Researcher: The target is a YbhB/YbcL family Raf kinase inhibitor-like protein.

Target sequence: MIPDDSGDRRSGLTLRSPAFDKGRPIPRKHGYTTDNVSPPLEISGVPADAASVALVMDDPDAMKPAGKIWDHWVVWNIDPETTDIAAGEVPAGATEGANDYGERGYGGPNPPDGEHTYRFVLYALDTTLDLGVGATKADLKKAISGHVLAETQLTGTYAP

Starting minibinder: DQERAKRLLREIAEALGVSEREAFLRIYNVSQALREALKREDVGEEEKRAARRIIRAIRDFLRYFF

Predicted starting complex, target first:
């Protein structure tokens, strides 16, 4: 047993952004009505046995005004060695699914009723996924069941 | 624009006699049901074209939210 891992069976999987600190405002340019460009992300601590990484951005604060969590970005088959995802881009080989705007790829924040907190959830997986283009968060969540090696999240805020 | 979209949502909610939250969810669910219908073999091409137009209109409305 490795001493540093004796009480820690969880991975050190970490997701951060150079554009905003956890829990802090997402810059305006990542909003739906501005440049609508995905924020840059940094990944570390992916388990050595991971075959792929998946990412979901959503808005749980939409539950109250919309009756559902609003899905902004769904990405899968990110290379597990990826450490940086540039603003507005996805790694070669990765696939983007459908957001709740009915568009493929990133749809930025546009909250109508005040400041919302957005989640960027990262999954390290023991498999790659064979999902069709336009797959949703629900499709992704079903496909990863039983395959998640580690999970983490980053949050950021956005106001009208 | 977003203010017009919010007013329209309020008017729809009033016409239906439901909350704005319920009205929004119904509009969203119409779009989802139409997307499912587009996958069906027993839906004709005329109906699919009409569905695509409605889906697009709903998408243009939803862009102002969340």
């Amino acid at each position: 047993m490795i001493p540093d891992d004796s009480g820690d069976r969880r991975s050190g999987l970490t997701l951060r952004s150079p554009a905003f600190d956890k829990g802090r405002p997402i810059p305006r340019k990542h909003g739906y009505t501005t440049d609508n460009v995905s924020p840059p992300l940094e990944i570390s601590g992916v388990p050595a046995d991971a075959a792929s990484v998946a990412l979901v951005m959503d808005d749980p604060d939409a539950m109250k005004p919309a009756g559902k969590i609003w899905d902004h970005w769904v990405v899968w088959n990110i290379d597990p060695e990826t450490t940086d995802i540039a603003a507005g881009e996805v790694p070669a080989g990765a696939t983007e699914g459908a957001n709740d705007y009915g568009e493929r790829g990133y749809g930025g924040p546009n909250p109508p009723d005040g400041e919302h907190t957005y989640r960027f959830v990262l999954y390290a997986l023991d498999t790659t996924l064979d999902l069709g283009v336009g797959a949703t968060k629900a499709d992704l969540k079903k496909a990863i069941s039983g395959h998640v090696l580690a999970e983490t999240q980053l949050t950021g805020t956005y106001a009208p | 624009d977003q203010e017009r979209a919010k007013r329209l949502l309020r008017e729809i909610a009033e016409a239906l006699g439901v909350s704005e939250r319920e009205a929004f969810l119904r509009i969203y669910n119409v779009s989802q049901a139409l997307r499912e219908a587009l996958k069906r073999e027993d839906v004709g091409e005329e109906e699919k074209r009409a569905a695509r137009r409605i889906i697009r209109a709903i998408r243009d409305f939803l862009r102002y939210f969340f």

Modeller: Every structure and binding outcome here is computed rather than measured.

Researcher: What do the binder swaps Arg63→Ile and Phe66→Ile do together?

Modeller: That design is predicted to bind far worse. Arg63 originally rests against target Tyr32, while Phe66, the binder's last residue, nestles among target Ala62, Pro65, Ala66, Trp70, Pro112 and His116. No reliable binding arrangement emerges with the isoleucines, and either swap could be responsible.

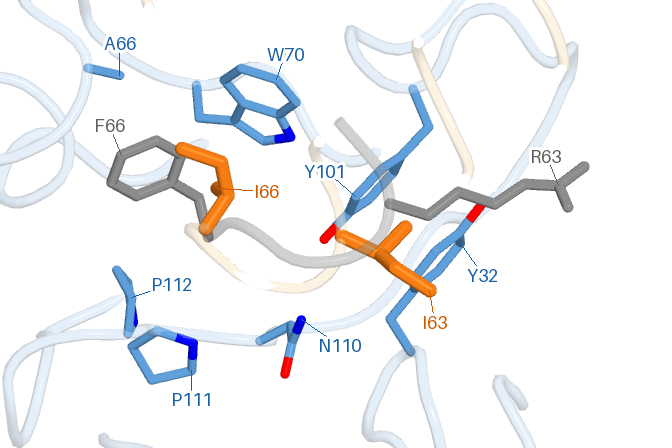
Arg63→Ile and Phe66→Ile near target Tyr32, Trp70 and Pro112, with old side chains gray, new ones orange and target residues blue. Only one of the repeated predictions is pictured each time, with dashes for its possible hydrogen bonds; the text counts only contacts that most of the models share.

Researcher: And Arg21→Trp, in the second helix?

Modeller: It is predicted to bind far worse. Arg21 hydrogen-bonds to the target backbone at Met63 and Lys64 and lies against Pro65 and Gly67. The variant cannot be placed confidently, perhaps because tryptophan is too bulky beside that loop.

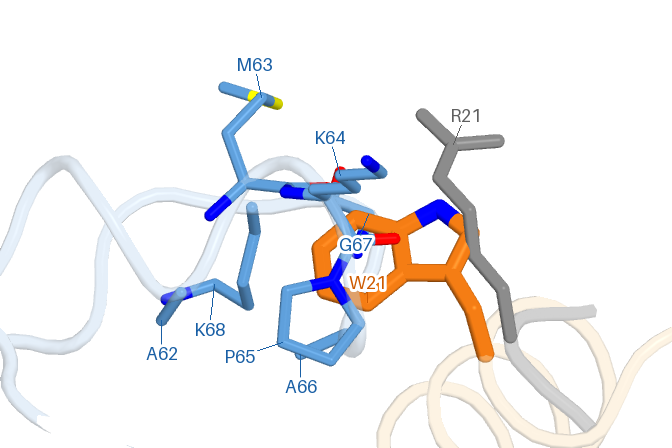
Arg21→Trp overlaid on the earlier pose, beside target Met63, Lys64 and Pro65.

Researcher: What about Leu25→Trp with Leu62→Met?

Modeller: Predicted binding is far worse. Leu25, in the second helix, only grazes target Ala66, Gly67 and Lys68, while Leu62, in the third, meets target Trp70. Crowding by the new ring is plausible, but there is no dependable pose to show it.

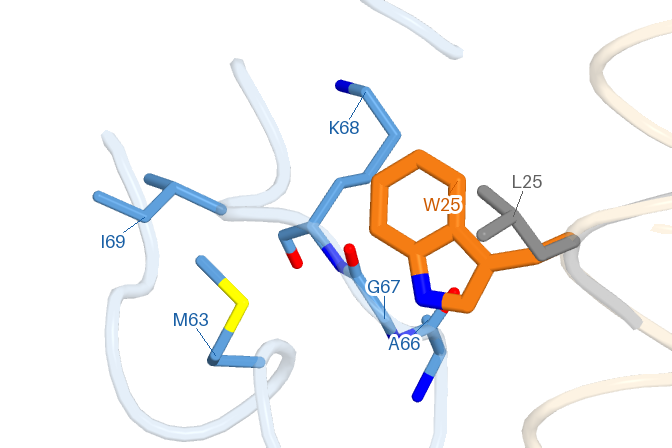
Leu25→Trp overlaid on the earlier pose, near target Ala66, Gly67 and Lys68.

Researcher: Suppose Leu62→Met comes with Arg59→Tyr instead?

Modeller: This design is predicted to bind worse. Methionine still reaches target Trp70, but position 59 shifts its contact from target Glu103 to Gly102, removing a positive charge near an acid. Elsewhere, binder Tyr28 stops packing against target Asp100, binder Phe65 loses its hydrogen bond to target Tyr101, and binder Phe66 leaves target His116.

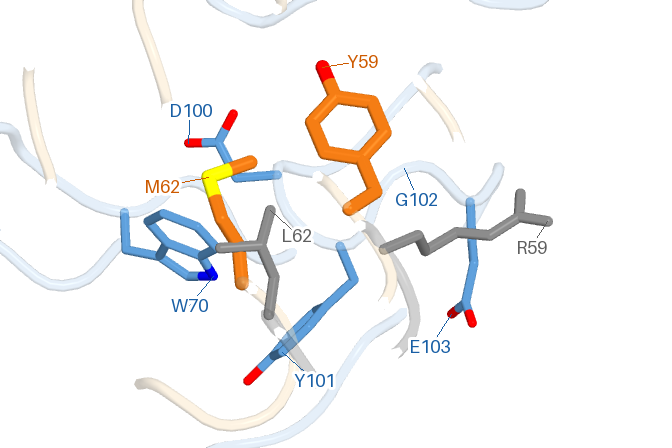
Arg59→Tyr and Leu62→Met with target Trp70, Gly102 and Glu103.

Researcher: How does Tyr28→Arg fare, in the second helix?

Modeller: It is predicted to bind far worse. Tyr28 lies against target Lys68, Trp70 and Asp100 and hydrogen-bonds to that aspartate. Arginine could in principle pair with the acid, yet gives no convincing complex, suggesting that the flat ring matters more.

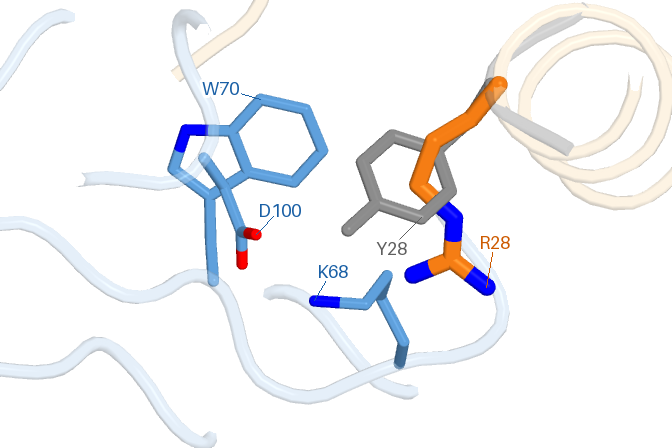
Tyr28→Arg overlaid on the earlier pose, with target Lys68, Trp70 and Asp100.

Researcher: And Tyr28→His together with Gln2→Arg?

Modeller: The pair is predicted to bind far worse, with its placement uncertain. Gln2, in the first helix, only brushes target Asn110 through Pro112. Histidine is smaller and more polar than tyrosine and may cover target Trp70 poorly, though this design doesn't separate the swaps.

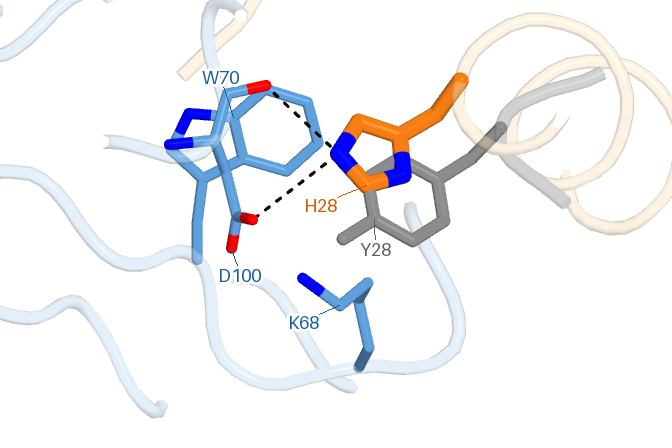
Tyr28→His beside target Lys68, Trp70 and Asp100.

Researcher: What happens with Phe66→Ala alone?

Modeller: Far worse binding is predicted, and no trustworthy pose remains. A methyl group probably cannot fill the space the ring occupies among target Pro65, Trp70 and Pro112.

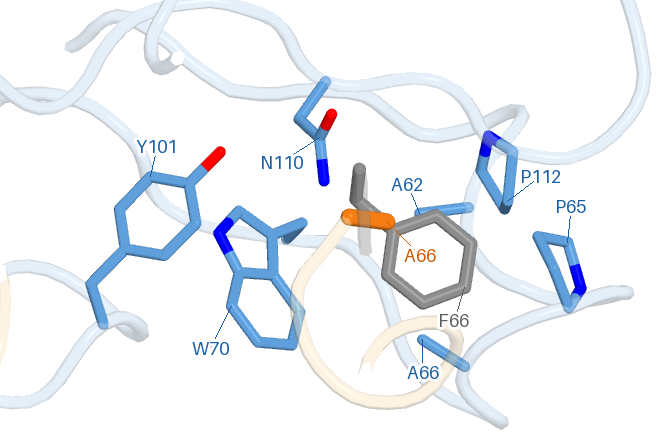
Phe66→Ala among target Ala62, Pro65, Trp70 and Pro112.

Researcher: How about Tyr28→Gln with Phe65→Ser?

Modeller: That design is predicted to bind far worse and has no clear placement. Phe65, in the binder's tail, touches target Pro112 and hydrogen-bonds through its backbone to target Tyr101. Both swaps replace rings with polar groups, so lost packing at either site could explain it.

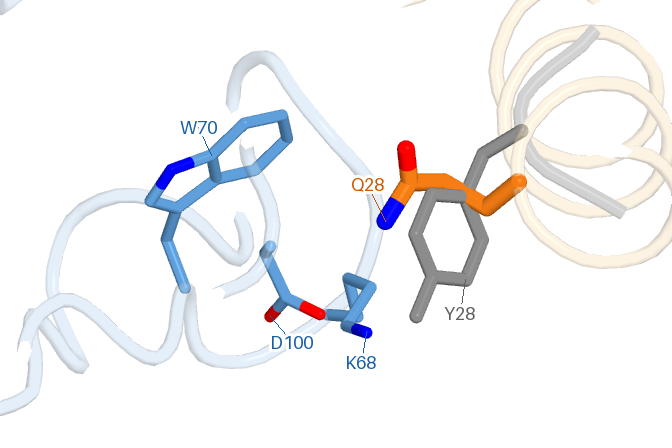
Tyr28→Gln next to target Lys68, Trp70 and Asp100.

Researcher: And Tyr28→Leu with Leu62→Ile?

Modeller: These are predicted to make binding far worse, leaving the pose unresolved. Both original residues lean on target Trp70. Since the replacements are hydrophobic, shape seems to matter here as well as greasiness.

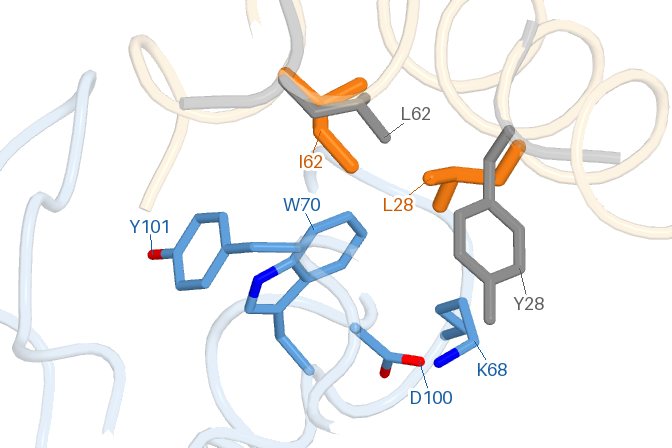
Tyr28→Leu and Leu62→Ile overlaid on the earlier pose, around target Trp70, Asp100 and Tyr101.

Researcher: What do Arg21→Lys and Phe65→Leu give?

Modeller: A design predicted to bind far worse, without a reliable pose. Lysine keeps the charge beside the target's Met63 and Lys64 backbone, while leucine removes the ring by target Pro112. The contacts don't settle which swap is costly.

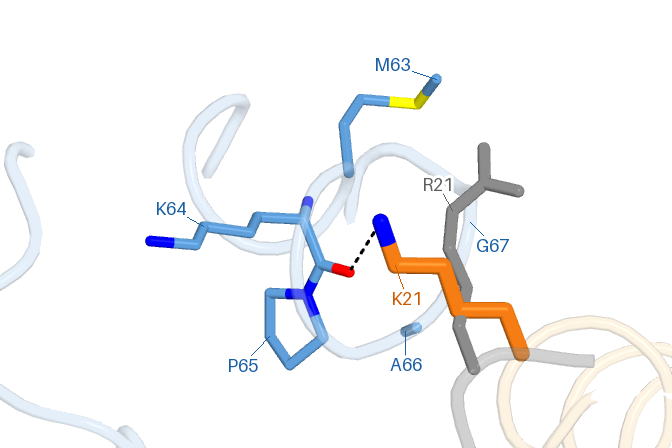
Arg21→Lys near target Met63, Lys64 and Pro65.

Researcher: How about Gln2→Arg with Arg21→Ala?

Modeller: This one is predicted to bind better and replaces the start as the parent sequence. Where glutamine hardly reaches, Arg2 hydrogen-bonds to target Asn110 and the backbone of Asn110 and Pro111, and rests on Pro112. Ala21 gives up the arginine's hydrogen bonds but still touches target Pro65, and binder Leu25 settles against target Lys68. Either swap may contribute.

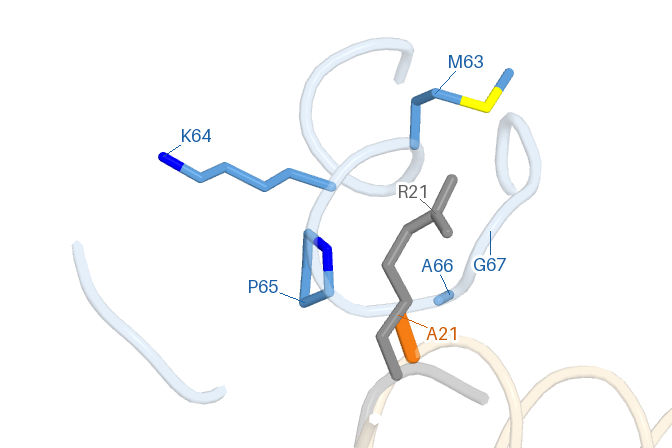
Arg21→Ala near target Met63, Lys64 and Pro65.

Researcher: On that parent sequence, what does Phe66→Trp do?

Modeller: It is predicted to bind better, so Trp66 is carried forward. It keeps the same neighbours and the backbone hydrogen bonds to target His72, Tyr118 and Asn110. Binder Arg2 loses its bond to target Pro111, and binder Arg63 loses a salt bridge that the parent sequence makes with target Glu103. The contacts therefore don't explain the gain, though the larger ring may fill the pocket more fully.

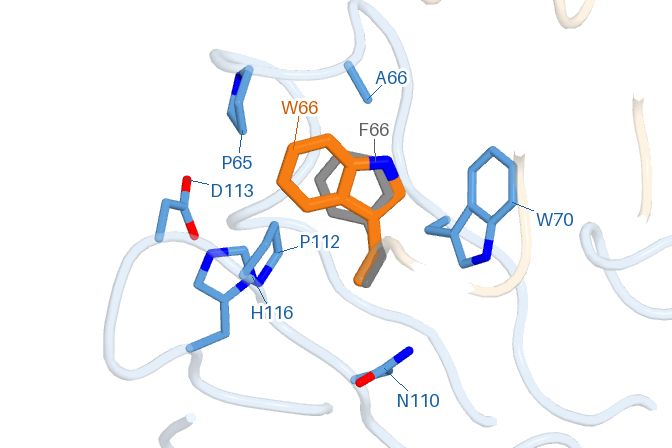
Phe66→Trp among target Pro65, Trp70, Pro112 and His116.

Researcher: And Trp66→Ile?

Modeller: Isoleucine there is predicted to bind far worse. It touches target Ala62, Trp70 and Tyr101 and keeps the backbone bond to Asn110, but loses Pro65, Ala66, Pro112, His116 and the bonds to His72 and Tyr118. Binder Arg2, Ala21 and Leu62 also lose packing. A broad aromatic ring appears to seat the whole binder.

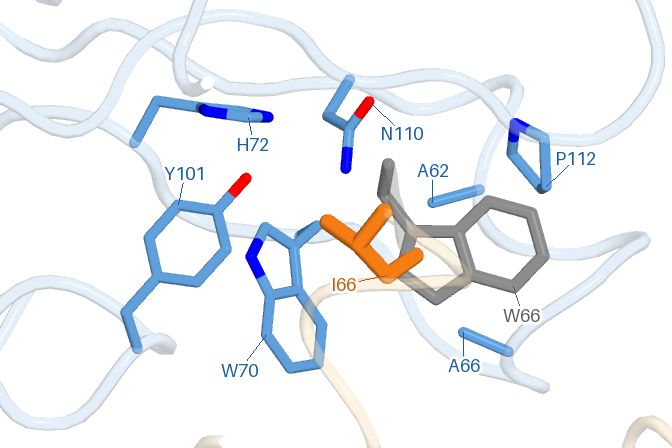
Trp66→Ile among target Ala62, Trp70, His72 and Tyr101.

Researcher: What about Tyr28→Phe with Tyr64→Asn?

Modeller: Together they are predicted to bind better, and both join the parent sequence. Phe28 keeps the packing against target Lys68, Trp70 and Asp100, so tyrosine's hydrogen bond looks dispensable. Position 64, in the third helix, only skims target Asn110 and Pro112 before and after. Binder Arg35 gains contact with target Gly102, and binder Arg63 gains a hydrogen bond to target Tyr32 and recovers the Glu103 salt bridge. Neither swap can take sole credit.

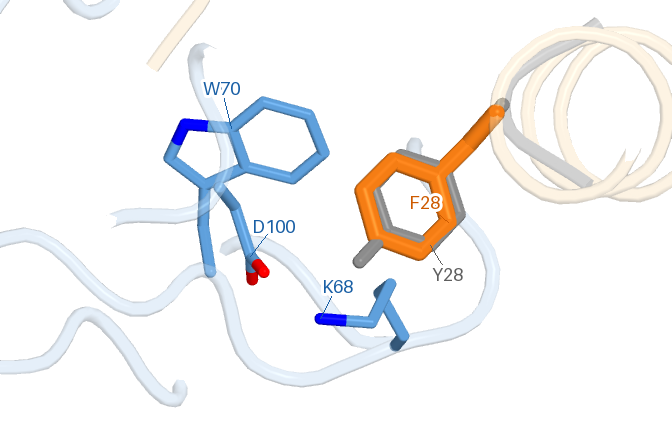
Tyr28→Phe beside target Lys68, Trp70 and Asp100.

Researcher: How does Arg2→Leu compare?

Modeller: Worse binding is predicted. Leucine still meets target Pro112 but cannot make arginine's hydrogen bonds to target Asn110, and binder Lys6 loses its bond to the Pro112 backbone. This target loop seems to favor hydrogen-bond donors.

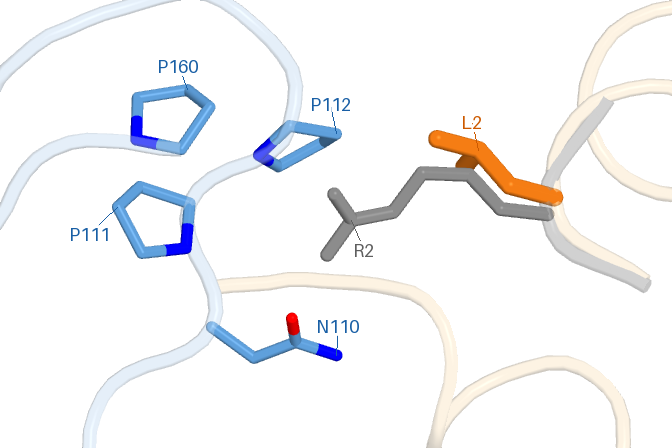
Arg2→Leu near target Asn110, Pro111 and Pro112.

Researcher: And Phe65→Lys?

Modeller: It is predicted to bind far worse, with no credible pose. In the parent sequence, Phe65 bonds to target Tyr101 through its backbone, which lysine also has, so that contact doesn't explain the loss. The ring may help position the tail.

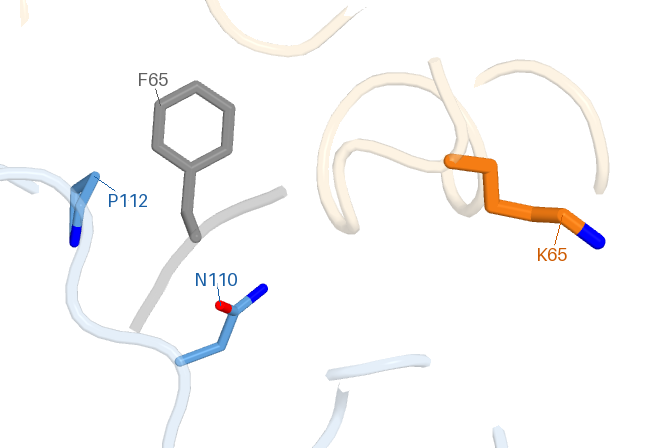
Phe65→Lys overlaid on the earlier pose, near target Asn110 and Pro112.

Researcher: Which design ranks highest overall?

Modeller: The one carrying Gln2→Arg, Arg21→Ala, Tyr28→Phe, Tyr64→Asn and Phe66→Trp. It is predicted to bind far better than the start, with a confidently modelled interface.

Its sequence: DRERAKRLLREIAEALGVSEAEAFLRIFNVSQALREALKREDVGEEEKRAARRIIRAIRDFLRNFW

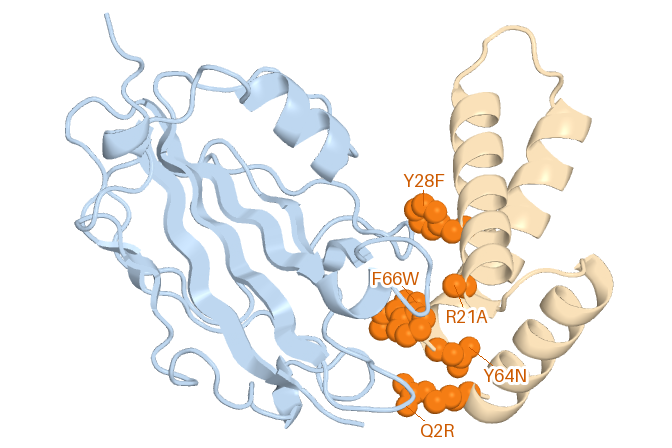
The whole final complex, with the target pale blue, the binder pale orange and side chains that differ from the start as orange spheres.

Researcher: What does this target want from a binder?

Modeller: The predictions favor hydrophobic packing around target Trp70. That means a large aromatic at binder position 66, with tryptophan the best tried, and phenylalanine or tyrosine at 28, supported by Phe24 and Leu62. The binder's tail keeps Phe65 and offers its backbone to target His72, Tyr101, Asn110 and Tyr118.

Around that core, they favor long hydrogen-bond donors: binder Arg2 and Lys6 at the target's Asn110 to Pro112 loop, and binder Arg63 at target Tyr32 and Glu103. Alanine suffices at binder position 21, at least alongside Arg2.

They disfavor alanine or isoleucine at 66, arginine at 28, tryptophan at 21, lysine at 65 and leucine at 2. The other replacements for the rings at 28 and 65, and the swaps at 25, 59, 62 and 63, also fare poorly, but appear only in pairs, so their individual costs remain uncertain.